The antibody covers a patch of thioredoxin made up of a short helix, the loop that follows it, and neighboring loops and strand edges. Acidic and basic side chains lie there among small nonpolar surfaces.

Target sequence: MAPKPVDALTETAFPDRVLAAETPVLIQFWAPWCAPCRMMTPIVEQIAEEQKGHLDVVKVNVDDEPALAIQHGVSSIPAFIVYADGERKEQWVGASPKPVLERTLAAYLR

Starting antibody, heavy and light variable domains: VH: QVQLVQSGAEVKKPGASVKVSCKAFGYGLTSPLVHWVRQAPGQGLEWVGWIHLYYGITRYAQKFQGRVTMTRDTSISTAYMELSRLRSDDTAVYYCARRHRVRGRLEESWGQGTMVTVSS VL: DIQMTQSPSSVSASVGDRVTIACQASQYISNWVNWYQQRPGKAPQLLIYKATFLRSGVPSRFSGSGSGTDFTLTINSLQPEDFATYYCQQTLNSPRTFGGGTKLEIK

Computed backbone of the complex, before any changes:
């Protein structure tokens, strides 16, 4: 069975879904016109399913949510941010293979 | 070990305000959120709101919007909930709760509860 | 606001019985459900988070299941200490609404 799509995050939902999250949160900033972003879609969906209960994964369409992109200094996509304990812990730009993404996340999944 | 200690019981008249404190003791507090939950006598649990201790951002249940204010003083590890324009149906035990992780295990601590009685 | 409808409101059972408690959300909430146990005169205690994950130290006779809108707490082989009131809570959005509770009574 294929993993479910990752939930879209809005500016209004950000405090509850990210700042108030009970587990670490991975945020992908993306857009439909961004081919490398679309390549990451199945990878982040797999990670979301595998880490259910330990990591929450959401995505931000930068065309729909420009304020979130601005607030986080996102100027290139795909961009990724990890929040843990209500604080931004990591931020990076660019698509990567699943094992590379998993290594970045490892500190936050224990 | 994390312990939450709340201020003592209060008796108030309708129209007054009450401010309940919740002080944290111990180590291992990792969650930035303090939740407030109340329970009227013989009734179920009712979520009041949360405050984010680092940013000071709050969320309140709609029925309390405009009457509740949550604050904190991180220098003394204390969160506060103030409820104004009290009425008899605000009579309840008010709890604070926080989550934390101990060696990766999720734990949740609750205060002992603060009885607030509103009567004329 | 997301409503959480919990059933039954009370249940009578004996030590050793299996009990199930249901909770239904008014809209899709994925797995964003907690279950709490509250003994008389005590603060609630977290049993289960994210619908299915036991908090550390919770006996394995407790289990949670469900996703989407329908959730179940199951207690296998009831013990005397399990007679309490149980609440579900959705945690997807504020307000983080509770179900109405289920009082589990002996006999």
């Amino acid at each position: 069975m294929a993993p479910k799509p990752v939930d879209a995050l809005t500016e209004t939902a950000f405090p509850d879904r990210v700042l108030a999250a009970e587990t670490p949160v991975l945020i992908q900033f993306w857009a439909p016109w961004c081919a490398p972003c679309r390549m990451m879609t199945p990878i982040v969906e797999q990670i979301a399913e595998e880490q259910k209960g330990h990591l929450d994964v959401v995505k931000v369409n930068v065309d729909d949510e420009p304020a979130l992109a601005i607030q986080h200094g996102v100027s290139s996509i795909p961009a990724f941010i990890v929040y843990a304990d209500g604080e931004r812990k990591e931020q990076w730009v660019g698509a990567s293979p699943k094992p590379v993404l998993e290594r970045t996340l490892a500190a936050y999944l224990r | 070990q994390v312990q939450l200690v709340q201020s003592g019981a209060e008796v108030k008249k309708p129209g007054a305000s009450v401010k309940v404190s919740c002080k944290a003791f111990g180590y291992g507090l990792t969650s930035p959120l303090v939740h407030w939950v109340r329970q009227a006598p013989g009734q179920g649990l009712e979520w009041v709101g949360w405050i984010h201790l680092y940013y000071g951002i709050t969320r309140y249940a709609q029925k309390f919007q405009g009457r509740v204010t949550m604050t904190r003083d991180t220098s003394i590890s204390t969160a506060y909930m103030e409820l104004s324009r009290l009425r008899s149906d605000d009579t309840a035990v008010y709890y604070c709760a926080r989550r934390h992780r101990v060696r990766g295990r999720l734990e949740e601590s609750w205060g002992q509860g603060t009885m607030v009685t509103v009567s004329s | 606001d997301i409503q959480m409808t919990q059933s039954p409101s009370s249940v009578s059972a004996s030590v050793g019985d299996r009990v199930t408690i249901a909770c239904q959300a008014s809209q899709y909430i994925s797995n964003w459900v907690n279950w709490y146990q509250q003994r008389p005169g005590k603060a609630p205690q977290l049993l289960i988070y994210k619908a299915t994950f036991l908090r550390s130290g919770v006996p394995s006779r407790f289990s949670g299941s469900g996703s989407g809108t329908d959730f179940t707490l199951t207690i296998n082989s009831l013990q005397p200490e399990d007679f309490a009131t149980y609440y579900c809570q959705q945690t997807l959005n504020s307000p983080r609404t509770f179900g109405g509770g289920t009082k589990l009574e002996i006999k």

All structures and binding changes described here are computed, not measured. Numbering runs sequentially along each chain and follows no antibody scheme. Each variant is built on the best design so far, called the baseline.

## Variant 1: heavy Thr30Arg

Heavy Thr30, in CDR-H1, grazes target Asp85. After Thr30Arg, predicted affinity is about level with the baseline, so threonine stays. Arginine also only brushes Asp85, which suggests that a nearby opposite charge is not enough. Elsewhere, light Arg96 loses its salt bridge to target Glu22.

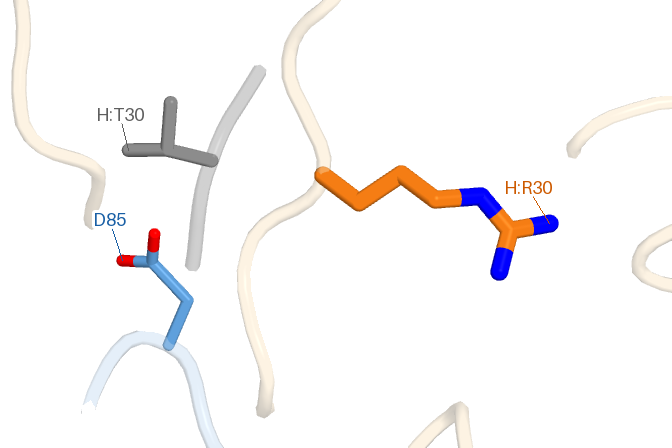
Heavy Thr30Arg beside target Asp85, with the old side chain gray, the new one orange and the target blue. Throughout, dashed lines are the polar contacts of just the one model drawn; the discussion ignores those that don't recur across predictions.

## Variant 2: heavy Arg101Leu

Heavy Arg101, in CDR-H3, lightly touches target Glu22 and Thr23. The predicted consequence of Arg101Leu is greatly weakened binding. No reliable bound arrangement emerges, and arginine's faint contacts do not explain so large a loss.

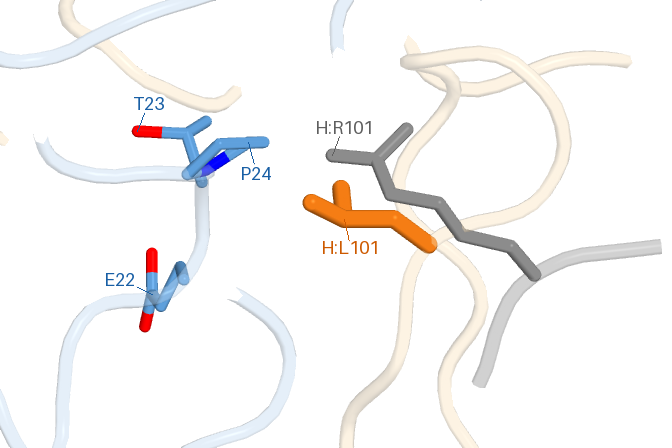
Heavy Arg101Leu laid onto the baseline pose, with target Glu22, Thr23 and Pro24.

## Variant 3: heavy Trp50Ile/light Leu92Arg

Heavy Trp50, in CDR-H2, covers target Pro15, Asp16 and Ala20 and hydrogen-bonds to Asp16. Light Leu92, in CDR-L3, rests on target Arg17. Against the baseline, the pair is predicted to make a far poorer binder, with no dependable pose. Isoleucine may cover too little of the helix and arginine may repel Arg17, but neither is tested alone.

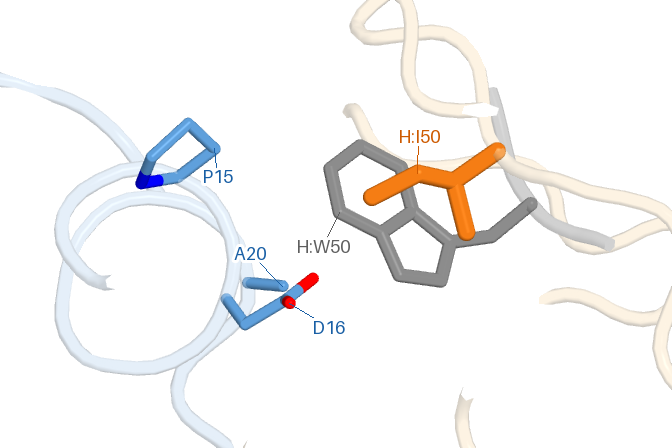
Heavy Trp50Ile with target Pro15, Asp16 and Ala20.

## Variant 4: heavy Tyr55Phe/light Tyr28Pro

Heavy Tyr55, in CDR-H2, lies against target Leu19, while light Tyr28, in CDR-L1, hydrogen-bonds to target Lys4. After both mutations, the antibody is expected to show a large loss in affinity. Its placement becomes uncertain. Either missing hydroxyl could matter, and proline might distort its loop.

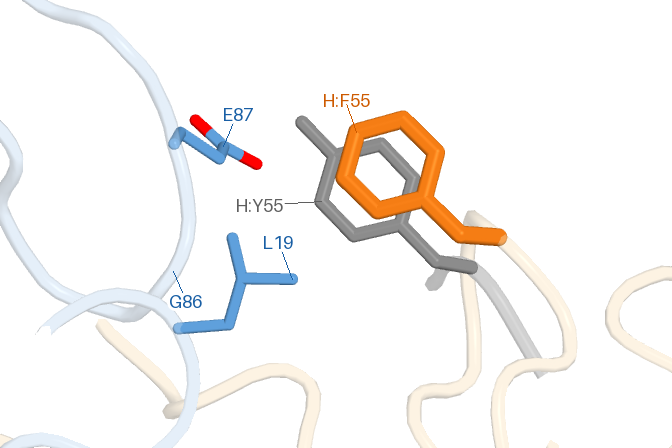
Heavy Tyr55Phe with target Leu19, Gly86 and Glu87.

## Variant 5: heavy Tyr55Asp

Here only heavy Tyr55, the ring against target Leu19, changes. The computed consequence is weakened binding. The pose is unresolved, but a short, charged aspartate is probably a poor partner for nonpolar leucine.

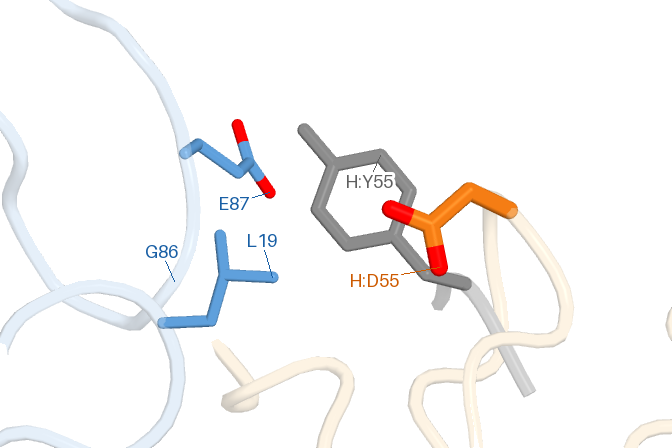
Heavy Tyr55Asp with target Leu19, Gly86 and Glu87.

## Variant 6: heavy Tyr55Phe/light Phe53Trp

Heavy Tyr55 meets target Leu19, and light Phe53, in CDR-L2, sits on target Lys52 and Gly53. Against the baseline, these mutations are predicted to give a poorer binder, without a trustworthy pose. Tyr55Phe again accompanies a loss, though tryptophan's bulk could equally be responsible.

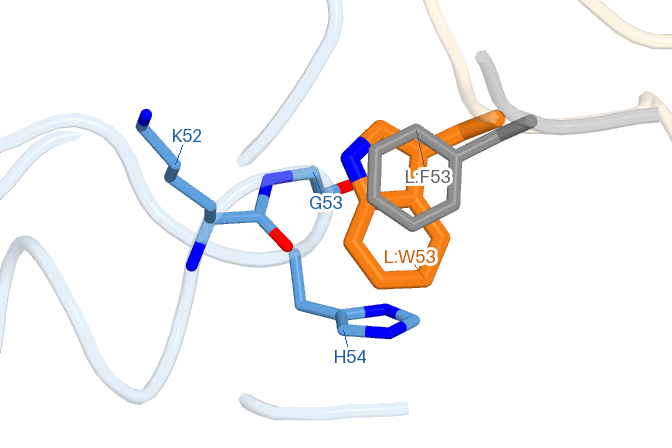
Light Phe53Trp with target Lys52, Gly53 and His54.

## Variant 7: light Lys50His

Light Lys50, in CDR-L2, forms a salt bridge with target Asp56. After Lys50His, modelled affinity falls, so the starting antibody remains the baseline. The new contacts are uncertain, but histidine, shorter and mostly neutral, is unlikely to sustain that bridge.

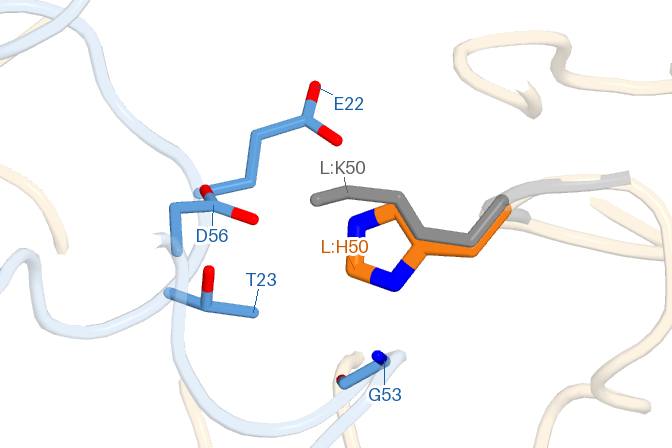
Light Lys50His laid onto the baseline pose, with target Glu22, Thr23, Gly53 and Asp56.

## Variant 8: light Phe53Ile

Light Phe53, resting on target Lys52 and Gly53, now changes alone. The predicted consequence is strengthened binding, and Phe53Ile joins the baseline. Isoleucine contacts target Gly53 and His54, while light Trp32 gains contact with target Ala21. A compact branched side chain may fit this loop better than a ring.

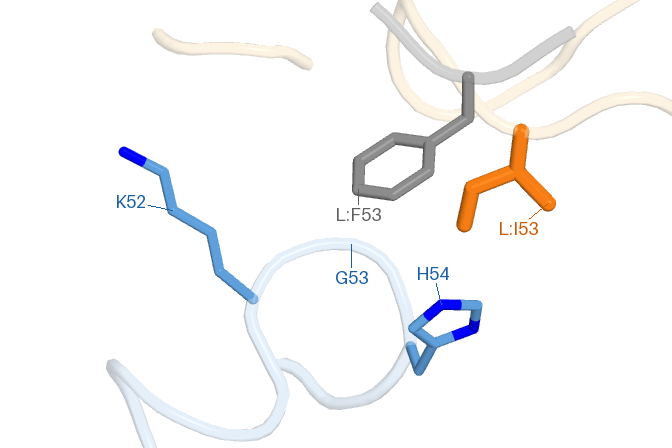
Light Phe53Ile with target Lys52, Gly53 and His54.

## Variant 9: heavy Pro32Asn/Tyr54Lys

In the current baseline, heavy Pro32, in CDR-H1, lies against target Gly86 and Glu87. Heavy Tyr54, in CDR-H2, touches and hydrogen-bonds to Glu87. Against this baseline, the pair is predicted to make a better binder, and both mutations carry forward.

Asparagine hydrogen-bonds to target Glu87 and the Asp85 backbone, and lysine forms a salt bridge with Glu87. Light Lys50 also reaches target Gly53. Donors and positive charge plausibly suit the acidic stretch, though the credit cannot be divided.

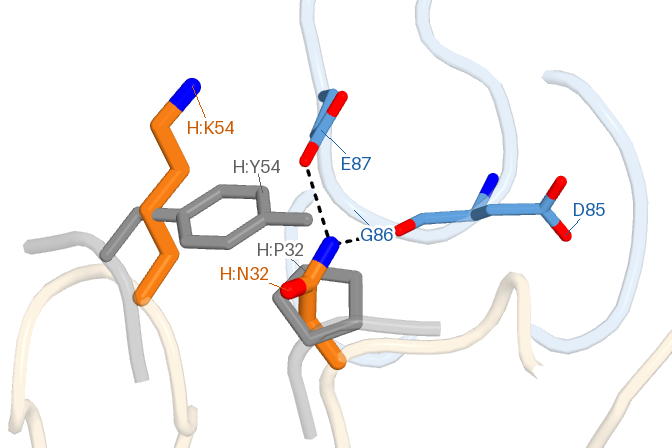
Heavy Pro32Asn/Tyr54Lys with target Asp85, Gly86 and Glu87.

## Variant 10: light Asn93Tyr/Arg96Glu

In CDR-L3, light Asn93 skims target Asp16, while light Arg96 hydrogen-bonds to the target Ala20 backbone and pairs with target Glu22. After these mutations, predicted affinity drops sharply, and both are discarded. No convincing pose remains. Glutamate facing Glu22 is the likely problem, although tyrosine may contribute.

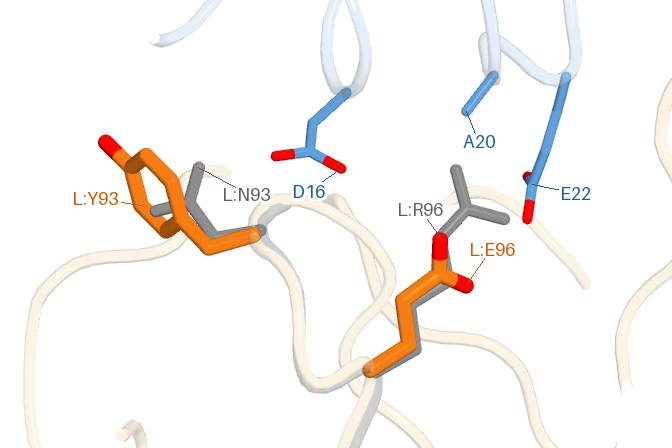
Light Asn93Tyr/Arg96Glu with target Asp16, Ala20 and Glu22.

## Variant 11: heavy Ile57Val/Arg101Met

Heavy Ile57, in CDR-H2, just reaches target Pro15 and Leu19. Heavy Arg101 now hydrogen-bonds to the target Glu22 backbone. The computed consequence is roughly preserved binding, and the baseline stands.

Valine settles against target Leu19, and methionine against target Thr23 and Pro24. Heavy His52 and Leu106 gain packing, while light Leu92 loses it. Since leucine at heavy 101 fares badly, length and flexibility may matter more there than charge, though valine could mask a cost.

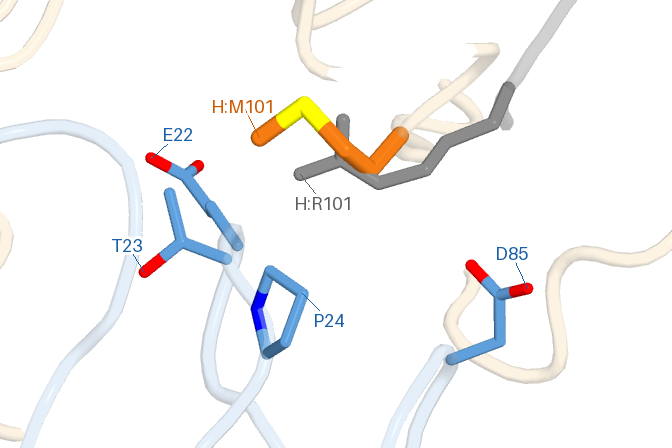
Heavy Arg101Met with target Glu22, Thr23, Pro24 and Asp85.

## Variant 12: light Trp32His

Light Trp32, in CDR-L1, presses against target Arg17 and Asp56. Against the baseline, Trp32His is predicted to yield a better binder and is adopted. Histidine only grazes those residues, and heavy Lys54 loses its salt bridge to target Glu87, so the contacts do not explain the gain.

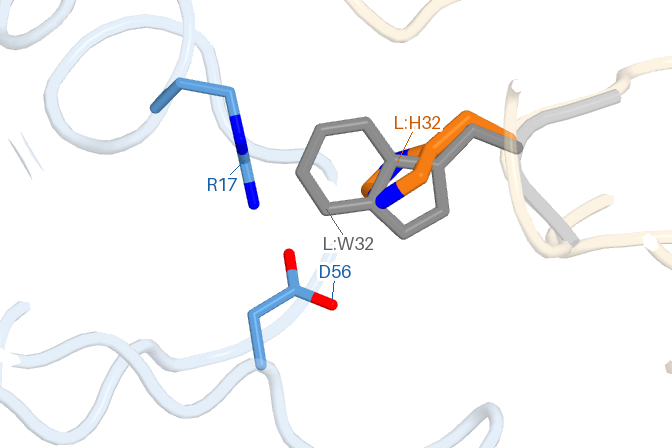
Light Trp32His with target Arg17 and Asp56.

## Variant 13: heavy Ile57Trp/light Asn31Asp

Heavy Ile57 has marginal contact with target Pro15 and Leu19, as light Asn31, in CDR-L1, has with target Lys52 and Gly53. After both mutations, the antibody is expected to lose affinity, so neither is kept. Tryptophan covers target Phe14 and Leu19. Aspartate hydrogen-bonds to the target Gly53 backbone but approaches target Asp56, where repulsion may outweigh the added contacts.

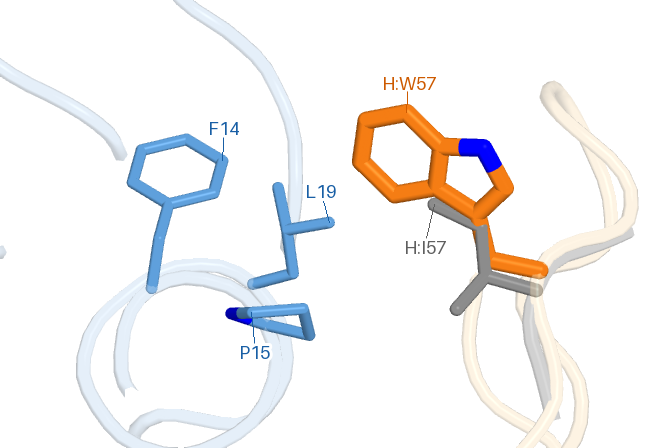
Heavy Ile57Trp with target Phe14, Pro15 and Leu19.

## Variant 14: light Leu92Asp

Light Leu92 leans on target Arg17. The predicted consequence of Leu92Asp is weakened binding, and leucine stays. Aspartate hardly engages target Asp16 or Arg17, and light Asn93 loses its packing against Asp16. Nonpolar contact with the arginine seems more useful than an opposite charge, perhaps because acidic Asp16 is next door.

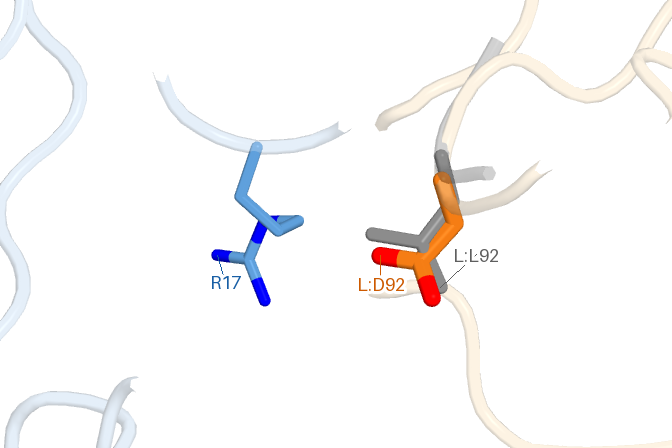
Light Leu92Asp with target Arg17.

## Variant 15: heavy Arg103Gln/light Ser94Gln

Heavy Arg103, in CDR-H3, brushes target Arg110. Light Ser94, in CDR-L3, holds target Asp16 through backbone and side-chain hydrogen bonds. Against the baseline, the pair is predicted to leave a far poorer binder and is dropped.

Heavy Gln103 finds no lasting partner, and light Gln94 touches Asp16 without those bonds. Heavy Trp50 and light Asn93 also lose packing on Asp16, although heavy Lys54 regains its salt bridge. Disruption around Asp16 is the likelier cause, but it is not isolated.

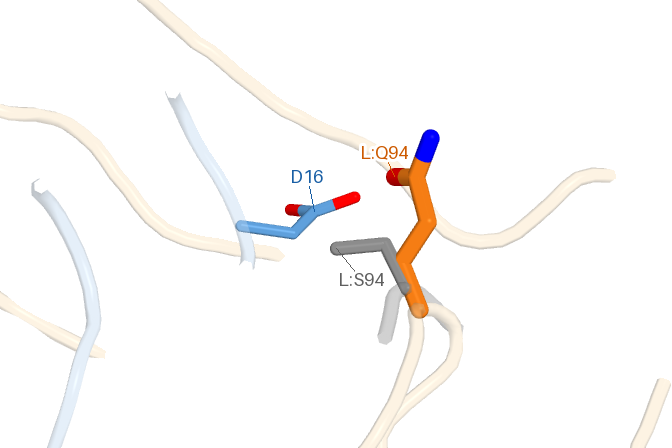
Light Ser94Gln with target Asp16.

## Variant 16: heavy Arg99Pro/light Asn93Leu

Heavy Arg99, in CDR-H3, lies against target Glu22, and light Asn93 against target Asp16. After these mutations, the antibody shows a predicted gain in affinity, and both are kept.

Proline scarcely reaches Glu22, while leucine rests on target Arg17. Heavy His52 gains contact with target Gly86, and heavy Lys54 again pairs with target Glu87. These gains may offset light Thr91 losing contact with Glu22 and acidic heavy Glu108 approaching it. Either mutation could drive the improvement.

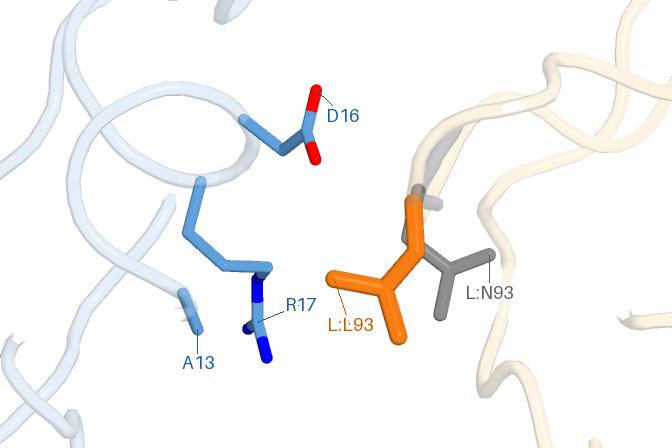
Light Asn93Leu with target Ala13, Asp16 and Arg17.

## The antibody and its target

Variant 16 is the best design overall, with a confidently modelled interface and predicted binding far better than the start. It carries heavy Pro32Asn/Tyr54Lys/Arg99Pro and light Trp32His/Phe53Ile/Asn93Leu.

Its sequence: VH: QVQLVQSGAEVKKPGASVKVSCKAFGYGLTSNLVHWVRQAPGQGLEWVGWIHLKYGITRYAQKFQGRVTMTRDTSISTAYMELSRLRSDDTAVYYCARPHRVRGRLEESWGQGTMVTVSS VL: DIQMTQSPSSVSASVGDRVTIACQASQYISNHVNWYQQRPGKAPQLLIYKATILRSGVPSRFSGSGSGTDFTLTINSLQPEDFATYYCQQTLLSPRTFGGGTKLEIK

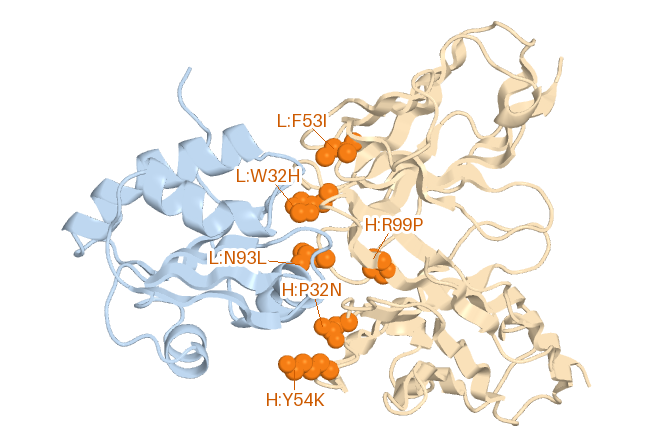
The final complex, with the target pale blue, the antibody pale orange and the side chains that differ from the start as orange spheres.

On the target helix, the predictions favor nonpolar cover with well-placed hydrogen bonds: heavy Trp50 over Pro15, Asp16 and Ala20, heavy Tyr55 on Leu19, leucines at light 92 and 93 against Arg17, and a small donor, light Ser94, at Asp16.

Around the helix, they favor long basic side chains facing the acids: light Arg96 at target Glu22, light Lys50 at target Asp56, and heavy Lys54, alongside the donor heavy Asn32, at target Glu87. They also prefer isoleucine to phenylalanine at light 53, histidine to tryptophan at light 32, and apparently a long, flexible side chain at heavy 101.

The predictions disfavor disturbing the hydrogen bonds to target Asp16, and they disfavor adding acids at this interface. Aspartate alone lowers predicted affinity at heavy 55 or light 92, and the paired mutations that put an acid at light 31 or 96 point the same way.